# A nanobody against a bacterial DUF6968 domain protein

## The starting design

The starting design was a 120-residue nanobody (VHH) set against a bacterial DUF6968 domain-containing protein. All structures and outcomes here were computed, with each effect on binding judged from a predicted interface and none measured. Numbering runs sequentially along each chain, not by an antibody scheme.

Target sequence: MDDPIATMEMMAVHPDGTRAPLIVEIGKPYSVDTEEWACPVSLKPLYPRLPDQHGVDSMQALCLALSLVFDLLSNFKEKGGALQYEEGEEFSINSYGFGRFKPIIQDDPTDE

Starting nanobody: QVQLQESGGGLVQPGGSLRLSCTASESIFSANWMGWYRQISGKERELVARIIYDGSYIDYSDSVKGRFTITRDNTKNTVYLQMNSLKRGDTAVYYCNAERVFDGGLEDIWGQGTQVTVSS

Predicted structure:
Amino acid sequence: MDDPIATMEMMAVHPDGTRAPLIVEIGKPYSVDTEEWACPVSLKPLYPRLPDQHGVDSMQALCLALSLVFDLLSNFKEKGGALQYEEGEEFSINSYGFGRFKPIIQDDPTDE
Amino acid sequence: QVQLQESGGGLVQPGGSLRLSCTASESIFSANWMGWYRQISGKERELVARIIYDGSYIDYSDSVKGRFTITRDNTKNTVYLQMNSLKRGDTAVYYCNAERVFDGGLEDIWGQGTQVTVSS
Repeated sequence: MDDPIATMEMMAVHPDGTRAPLIVEIGKPYSVDTEEWACPVSLKPLYPRLPDQHGVDSMQALCLALSLVFDLLSNFKEKGGALQYEEGEEFSINSYGFGRFKPIIQDDPTDE
Repeated sequence: QVQLQESGGGLVQPGGSLRLSCTASESIFSANWMGWYRQISGKERELVARIIYDGSYIDYSDSVKGRFTITRDNTKNTVYLQMNSLKRGDTAVYYCNAERVFDGGLEDIWGQGTQVTVSS
């Protein structure tokens, strides 16, 4: 990706134990048309081909690109992979705020 | 519209070979992972083999490692499963799978399945 606005690096551990760098990059959102913006996203090498994520403005395109990052990392883990720091400790996706959800209205306190 | 088209299943004797093919439609552009799962009667669907778009990573289940080989031809949007030294325990419906990433999300696309029967 040429000139990313943000990057995140981790180690991907495949189900067979093979360990390799995983590089996440976010590109600058750009206007495609009136009320249509696109945001480049890259997660190499695990997802070598990703379409730009689109939204009605640059903020939405960016947010949807970040949401895709979380979905793809979660999918890799669901399918038997692991994500680690270089030292081998589990990578802390939650410290980036990915996937945080706080219901606006809660009727059941056990949903926290 | 058929998104994954499977072929190559059939009846084979133990020790025989089969080659499965799965062609993705153009609508599954940039399928990052493609592969094969199987469902043995009375069991849950299980991974057989999967291969990343550029071929740099391949996952095999332990039960087929050394006997089955997955390959991918991106110019034809096709994956192949060469199944050698087939055993009666390989009898199953084999499903092609593609992990499609699209604008707004991720999904697994499944073929309709092809029967492989290993019997004398």

CDR1 and CDR2 lay along the target loop from Pro45 to Arg49 and reached the target's His14 and Pro15. The tip of CDR3 met the target strand carrying Gln53 and His54, while its flanks rested on the helix bearing Leu68, Leu72, Asn75 and Lys79. Each design was made from, and compared with, the best one so far, called the parent.

## CDR2 and CDR3

The first design combined R50K, I52R and L106D. The binder's Arg50 had sat near the like-charged target Lys79, Ile52 had rested on target Leu46 and Pro48, and Leu106 on target Leu72 and Asn75. With these swaps applied, predicted binding was greatly reduced. No reliable pose emerged. Putting charges in place of hydrophobic contacts was a plausible cause, though no swap could be blamed individually.

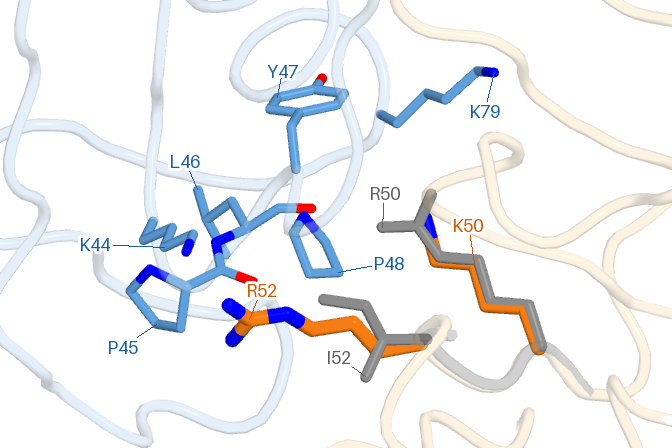
I52R and R50K laid onto the parent's pose near target Leu46, Pro48 and Lys79, with old side chains gray, new ones orange and target residues blue. These views use one predicted model apiece and draw its polar contacts as dashes; only those that persist from model to model count as bonds in the text.

D103L changed the CDR3 tip, where the aspartate had touched target Gln53 and His54 and hydrogen-bonded to the histidine's side chain and backbone. This swap sharply weakened the computed interaction, leaving the nanobody without a dependable placement. Leucine is close to aspartate in shape but has no polar atoms in its side chain, so this edge of the strand probably preferred a polar partner.

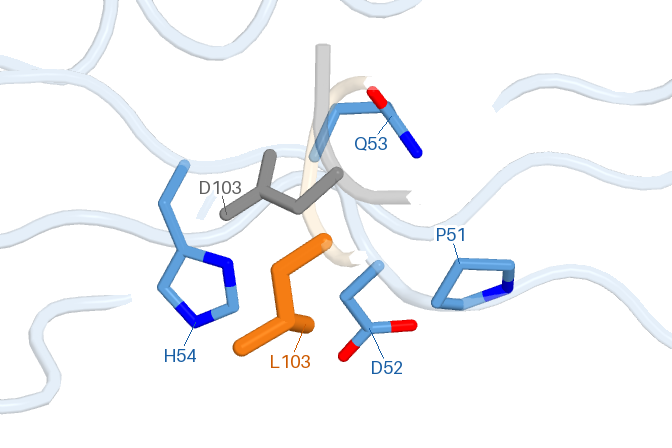
D103L laid onto the parent's pose beside target Gln53 and His54.

Next came E99F, F102E and D103I. The binder's Glu99 had held a hydrogen bond to target Asn75 and a salt bridge to Lys79, Phe102 had grazed target Pro51 and Gln53, and Asp103 had bonded to target His54. Once the binder acquired these swaps, the complex was predicted to be less stable. Phe99 lay against target Tyr47, Leu72 and Asn75, Ile103 met target Pro51 and His54, and Glu102 stayed peripheral. The binder's Gly104 also lost its backbone bond to target Gln53. The new packing apparently did not repay the lost polar contacts.

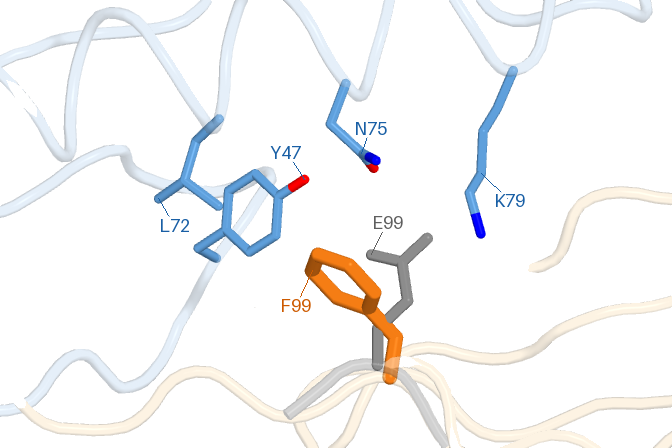
E99F among target Tyr47, Leu72, Asn75 and Lys79.

Another design joined I52L, D103L and G105Y. Ile52 had covered target Leu46 and Pro48, Asp103 had bonded to target His54, and Gly105 had only brushed target Gln53 and Leu68. Relative to the parent, the set seemed to strongly disfavor complex formation in the model, and no trustworthy pose was found. D103L had done as much alone, so little could be learned about the other swaps.

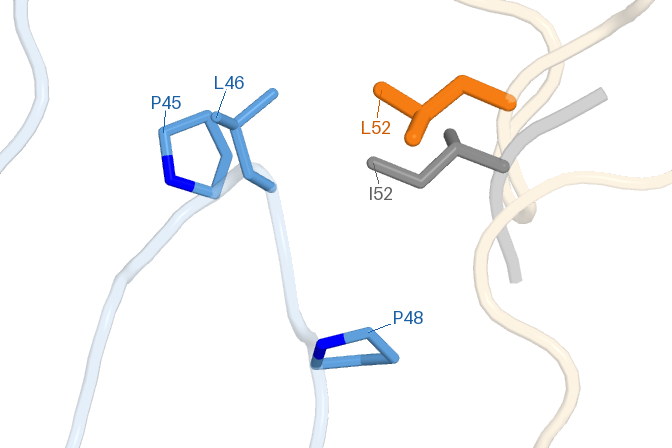
I52L beside target Pro45, Leu46 and Pro48.

Y53F, V101I and G105L followed. The binder's Tyr53 had leaned on and hydrogen-bonded to target Arg49, Val101 had nestled among target Tyr47, Leu50 and Leu68, and Gly105 had skimmed target Gln53 and Leu68. When these were applied, predicted binding went down steeply. The pose was too uncertain to read contacts from. Both CDR3 swaps added bulk near target Leu68, which may have crowded the loop.

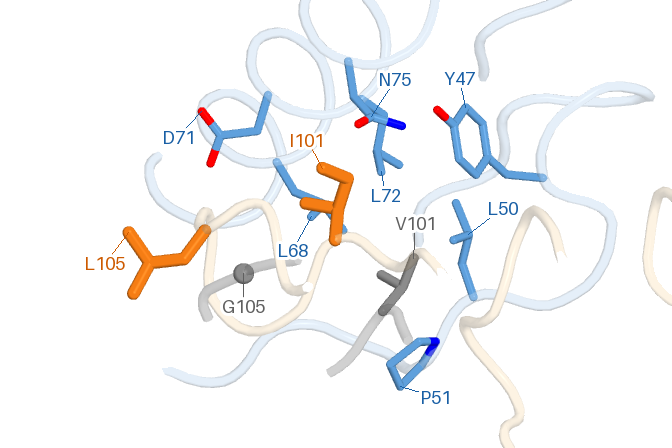
V101I and G105L laid onto the parent's pose near target Tyr47, Leu50, Leu68 and Leu72.

## The aromatic side chains

Y53M, Y57S and F102H replaced the binder's Tyr53 at target Arg49, its Tyr57 against target His14, Ala20 and Pro45, and its Phe102 at the fringe of target Pro51 and Gln53. The variant showed essentially unchanged predicted binding, and the parent was kept. All the new side chains made only glancing contact, while framework Leu47 picked up target Pro15. The original rings therefore seemed dispensable, at least in this combination.

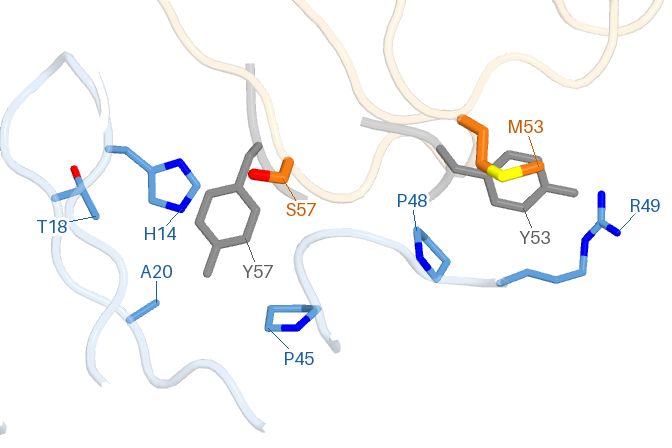
Y57S and Y53M with target His14, Ala20, Pro45, Pro48 and Arg49.

Y53F alone removed the hydroxyl from the tyrosine that had bonded to and rested on target Arg49. With it applied, predicted binding was maintained, and the parent again stayed. The phenylalanine kept the packing without the hydrogen bond, which suggested that the bond was worth little. It also pointed to V101I or G105L as the trouble in the earlier design containing Y53F.

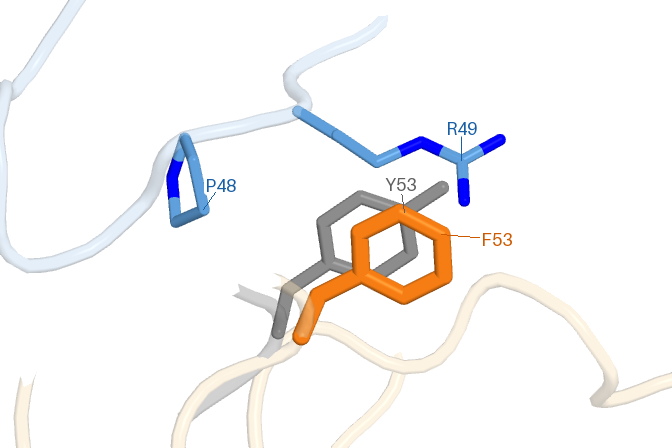
Y53F next to target Pro48 and Arg49.

## Along CDR3 and across to the target loop

G105V gave a branched side chain to a position that had made only faint contact with target Gln53 and Leu68. The swap severely weakened the modelled interaction, and no convincing pose remained. Tyrosine and leucine here had appeared in designs with the same fate. Glycine probably allowed a close approach or a backbone turn that larger residues could not, so sparse contact did not mean spare room.

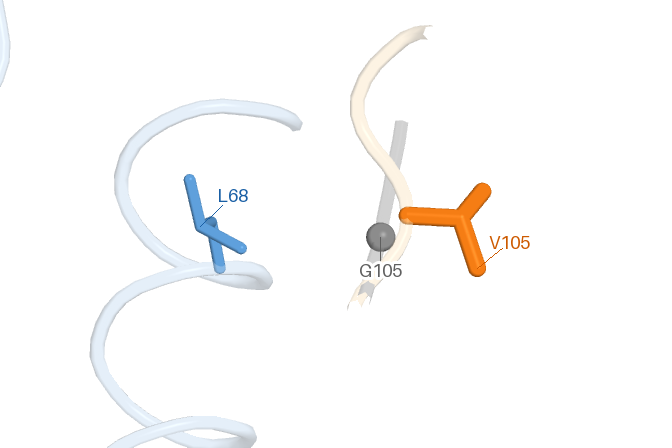
G105V near target Leu68.

E99N put a shorter, neutral amide in place of the glutamate that had reached target Asn75 and Lys79. With the binder carrying it, the complex was expected to be far less stable. The model could not settle on a pose. Asparagine can still form hydrogen bonds, so the likely losses were the charge and reach needed for the salt bridge.

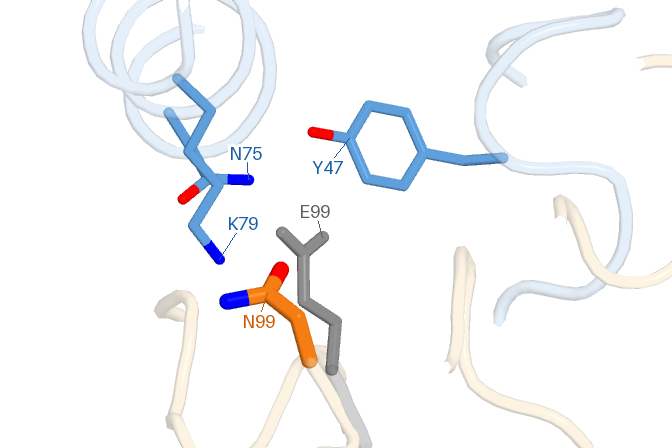
E99N laid onto the parent's pose near target Tyr47, Asn75 and Lys79.

W33Y, I52F and L106S came together. Trp33 had touched target His14 and bonded to the backbone of target Leu46, Ile52 had lain on target Leu46 and Pro48, and Leu106 on target Leu72 and Asn75. Relative to the parent, they appeared to disfavor the predicted complex. Tyr33 kept the backbone bond, but Phe52 reached only target Pro48 and Ser106 scarcely met the helix. The binder's Asn32 also lost its hold on target Tyr47, Pro48 and Arg49. These losses seemingly outweighed new contacts to target Arg49 and Lys79 elsewhere.

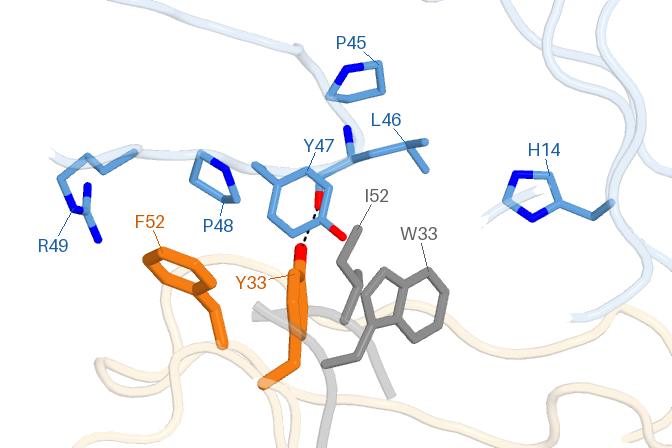
W33Y and I52F with target His14, Leu46, Tyr47 and Pro48.

G104S added a small side chain to the glycine whose backbone had hydrogen-bonded to target Gln53. When it was applied, computed binding went down. Ser104 kept that bond, while the binder's Asn32 gained contact with target Arg49 and its Trp33 left target His14. The contacts did not explain the decline, since Trp33 had lost the same contact under Y53F at no apparent cost.

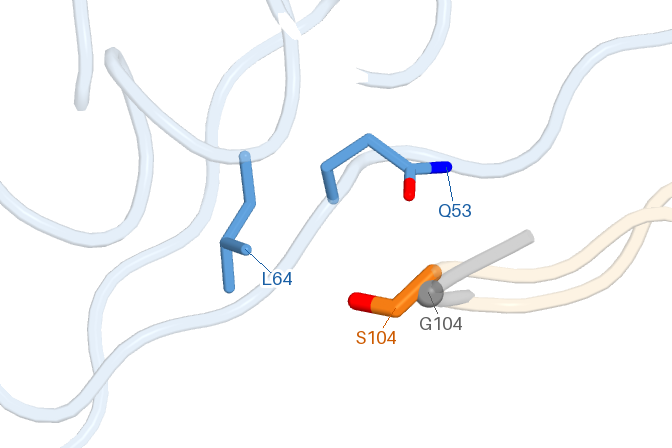
G104S near target Gln53 and Leu64.

## CDR1, the rim and the CDR3 loop

F29D, Y57L and E107R were tried as a set. Phe29 had just reached target Arg49, Tyr57 had spanned target His14, Ala20 and Pro45, and Glu107 had no lasting target contact. The variant showed improved predicted binding and became the parent. Asp29 made a backbone hydrogen bond to target Arg49, Leu57 rested on target Pro45, and Arg107 remained clear of the target. The binder's Phe102 gained a backbone bond to target Gln53, and its Arg50 no longer sat close to target Lys79. An acid near the arginine and less charge repulsion may both have helped, but no swap was isolated.

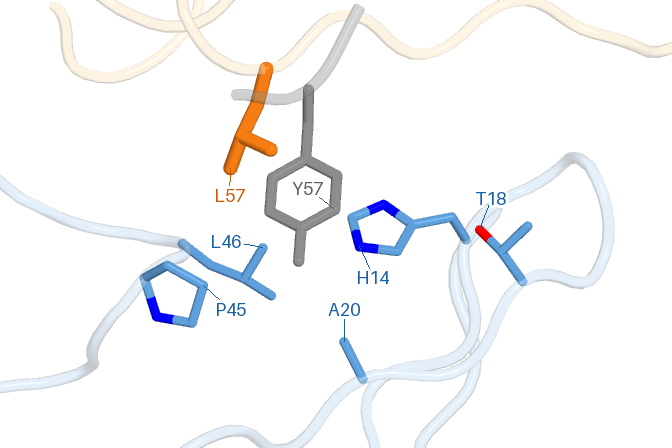
Y57L with target His14, Ala20, Pro45 and Leu46.

L57F put a ring back where the new leucine had touched target Pro45. With it applied, binding was predicted to hold steady, so Leu57 stayed. Phe57 reached target His14 as well as Pro45, and CDR3 traded some contacts for others. The wider footprint brought no evident benefit, in keeping with a tolerant position.

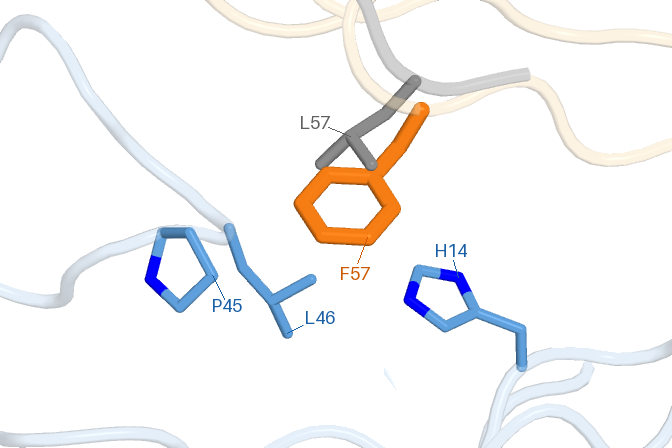
L57F beside target His14, Pro45 and Leu46.

D29S, F102G and D103T altered Asp29, with its backbone bond to target Arg49, Phe102, with its backbone bond to target Gln53, and Asp103, bonded to target His54. Together they weakened the predicted interaction. Ser29 and Gly102 kept their backbone bonds, but Thr103 merely rested on the histidine, and the binder's Gly104 lost its bond to target Gln53. A looser CDR3 tip or reduced negative charge could have been responsible.

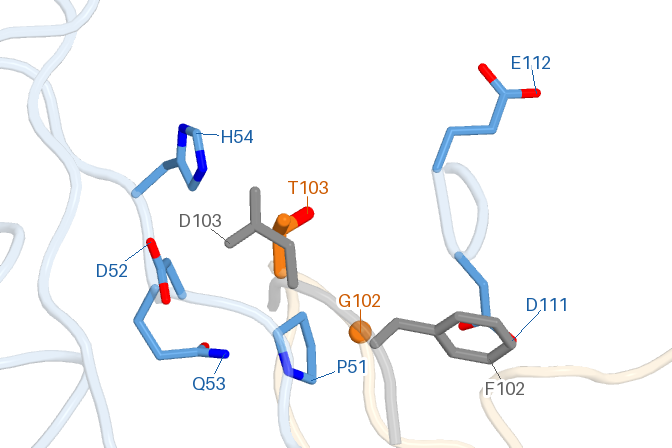
D103T and F102G near target Pro51, Asp52, Gln53 and His54.

A31V enlarged a CDR1 residue that had made no steady contact with the target. Once the binder acquired it, the complex was predicted to be more stable, and this design became the parent. Val31 stayed off the target too. In CDR3, Val101 moved from target Leu50 to Pro51, Gly104 and Leu106 gained backbone bonds to target Ser67 and Asp71, and Asp103 lost its bond to the target His54 side chain. The effect was presumably indirect, perhaps through loop shape. Similar shifts had accompanied L57F without a gain, so the contacts left the reason open.

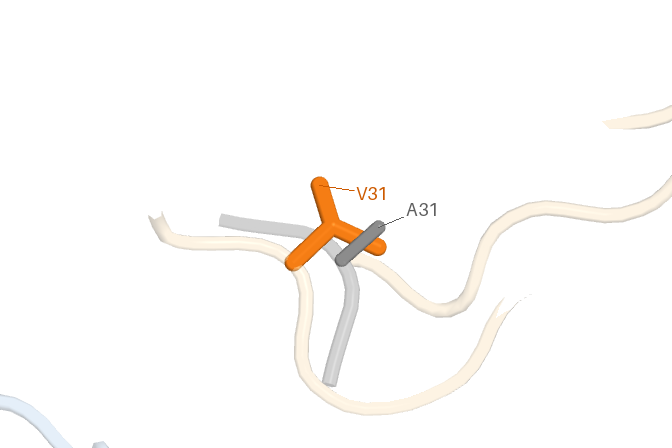
A31V, with no target residue close enough to be drawn.

N32D, I52L and G104N came next. Asn32 had lain against target Tyr47 and Arg49 and bonded to the arginine's backbone, Ile52 had covered target Leu46 and Pro48, and Gly104 had made backbone bonds to target Gln53 and Ser67. Relative to the parent, the set seemed to favor complex formation in the model, and it was carried forward. Asp32 formed a salt bridge with target Arg49, Leu52 kept target Pro48, and Asn104 only grazed target Gln53. The binder's Val31 gained a backbone bond to target Arg49, and its Glu99 bonded to target Tyr47. The salt bridge was an appealing explanation, though the credit could not be divided.

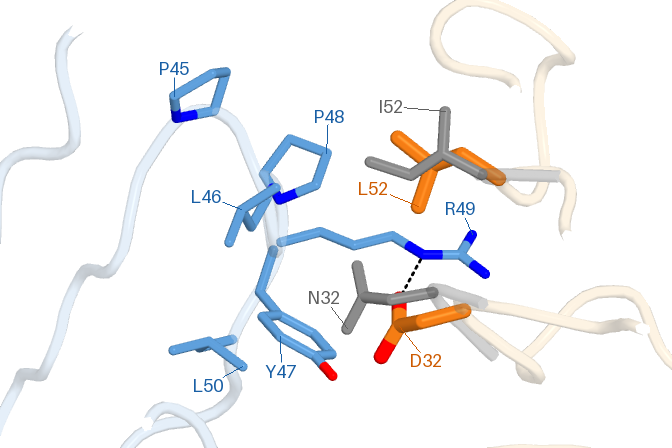
N32D and I52L along the target loop from Pro45 to Leu50.

L57Y, E99D and D103S were then combined. Leu57 had rested on target Pro45 and Leu46, Glu99 had engaged target Tyr47, Asn75 and Lys79, and Asp103 had lain on target His54 with their backbones hydrogen-bonded. When these were applied, predicted binding fell sharply. Tyr57 touched only target His14, and Ser103 preserved the aspartate's contacts. Asp99 kept its hydrogen bonds but lost the salt bridge to target Lys79, while the binder's Val31 let go of target Arg49. The shorter acid was a likely contributor, echoing E99N, although it was not tested alone.

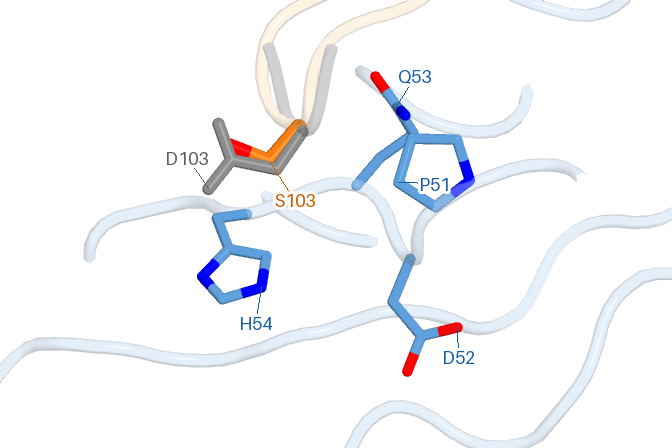
D103S near target Pro51, Asp52, Gln53 and His54.

## The final interface

The best design carried F29D, A31V, N32D, I52L, Y57L, G104N and E107R. It was predicted to bind far better than the starting nanobody, with a confidently modelled interface.

Final nanobody: QVQLQESGGGLVQPGGSLRLSCTASESIDSVDWMGWYRQISGKERELVARILYDGSLIDYSDSVKGRFTITRDNTKNTVYLQMNSLKRGDTAVYYCNAERVFDNGLRDIWGQGTQVTVSS

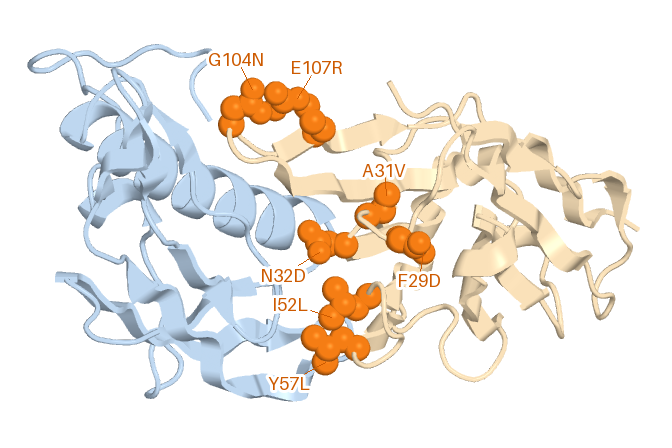
The whole final complex, with the target pale blue, the binder pale orange and the side chains that differ from the start as orange spheres.

The predictions favored acidic side chains facing the target's basic residues. Target Lys79 paired with the binder's Glu99 and Asp108, and position 99 seemed to need both the length and charge of glutamate. Target Arg49 was met by Asp32 and by the backbones of Asp29 and Val31, the valine being the only swap that helped when tested alone. Against target His54, every replacement of the binder's Asp103 came in a design with weaker predicted binding, though only leucine was isolated.

Between these polar sites, the favored design used moderate hydrophobic side chains: Leu52 and Leu57 on the target's Pro45 to Pro48 stretch, Val101 against target Leu50, Pro51 and Leu68, and Leu106 on target Leu72 and Asn75. Trp33 held the target's Leu46 backbone throughout the improvements. Binder positions 53, 57 and 102 appeared more forgiving, while position 104 gave mixed results.

The predictions argued most clearly against bulk at binder position 105, leucine at 103, and shortening or neutralizing Glu99. More tentatively, they disfavored charged or small polar residues in place of the hydrophobic contacts at 52 and 106.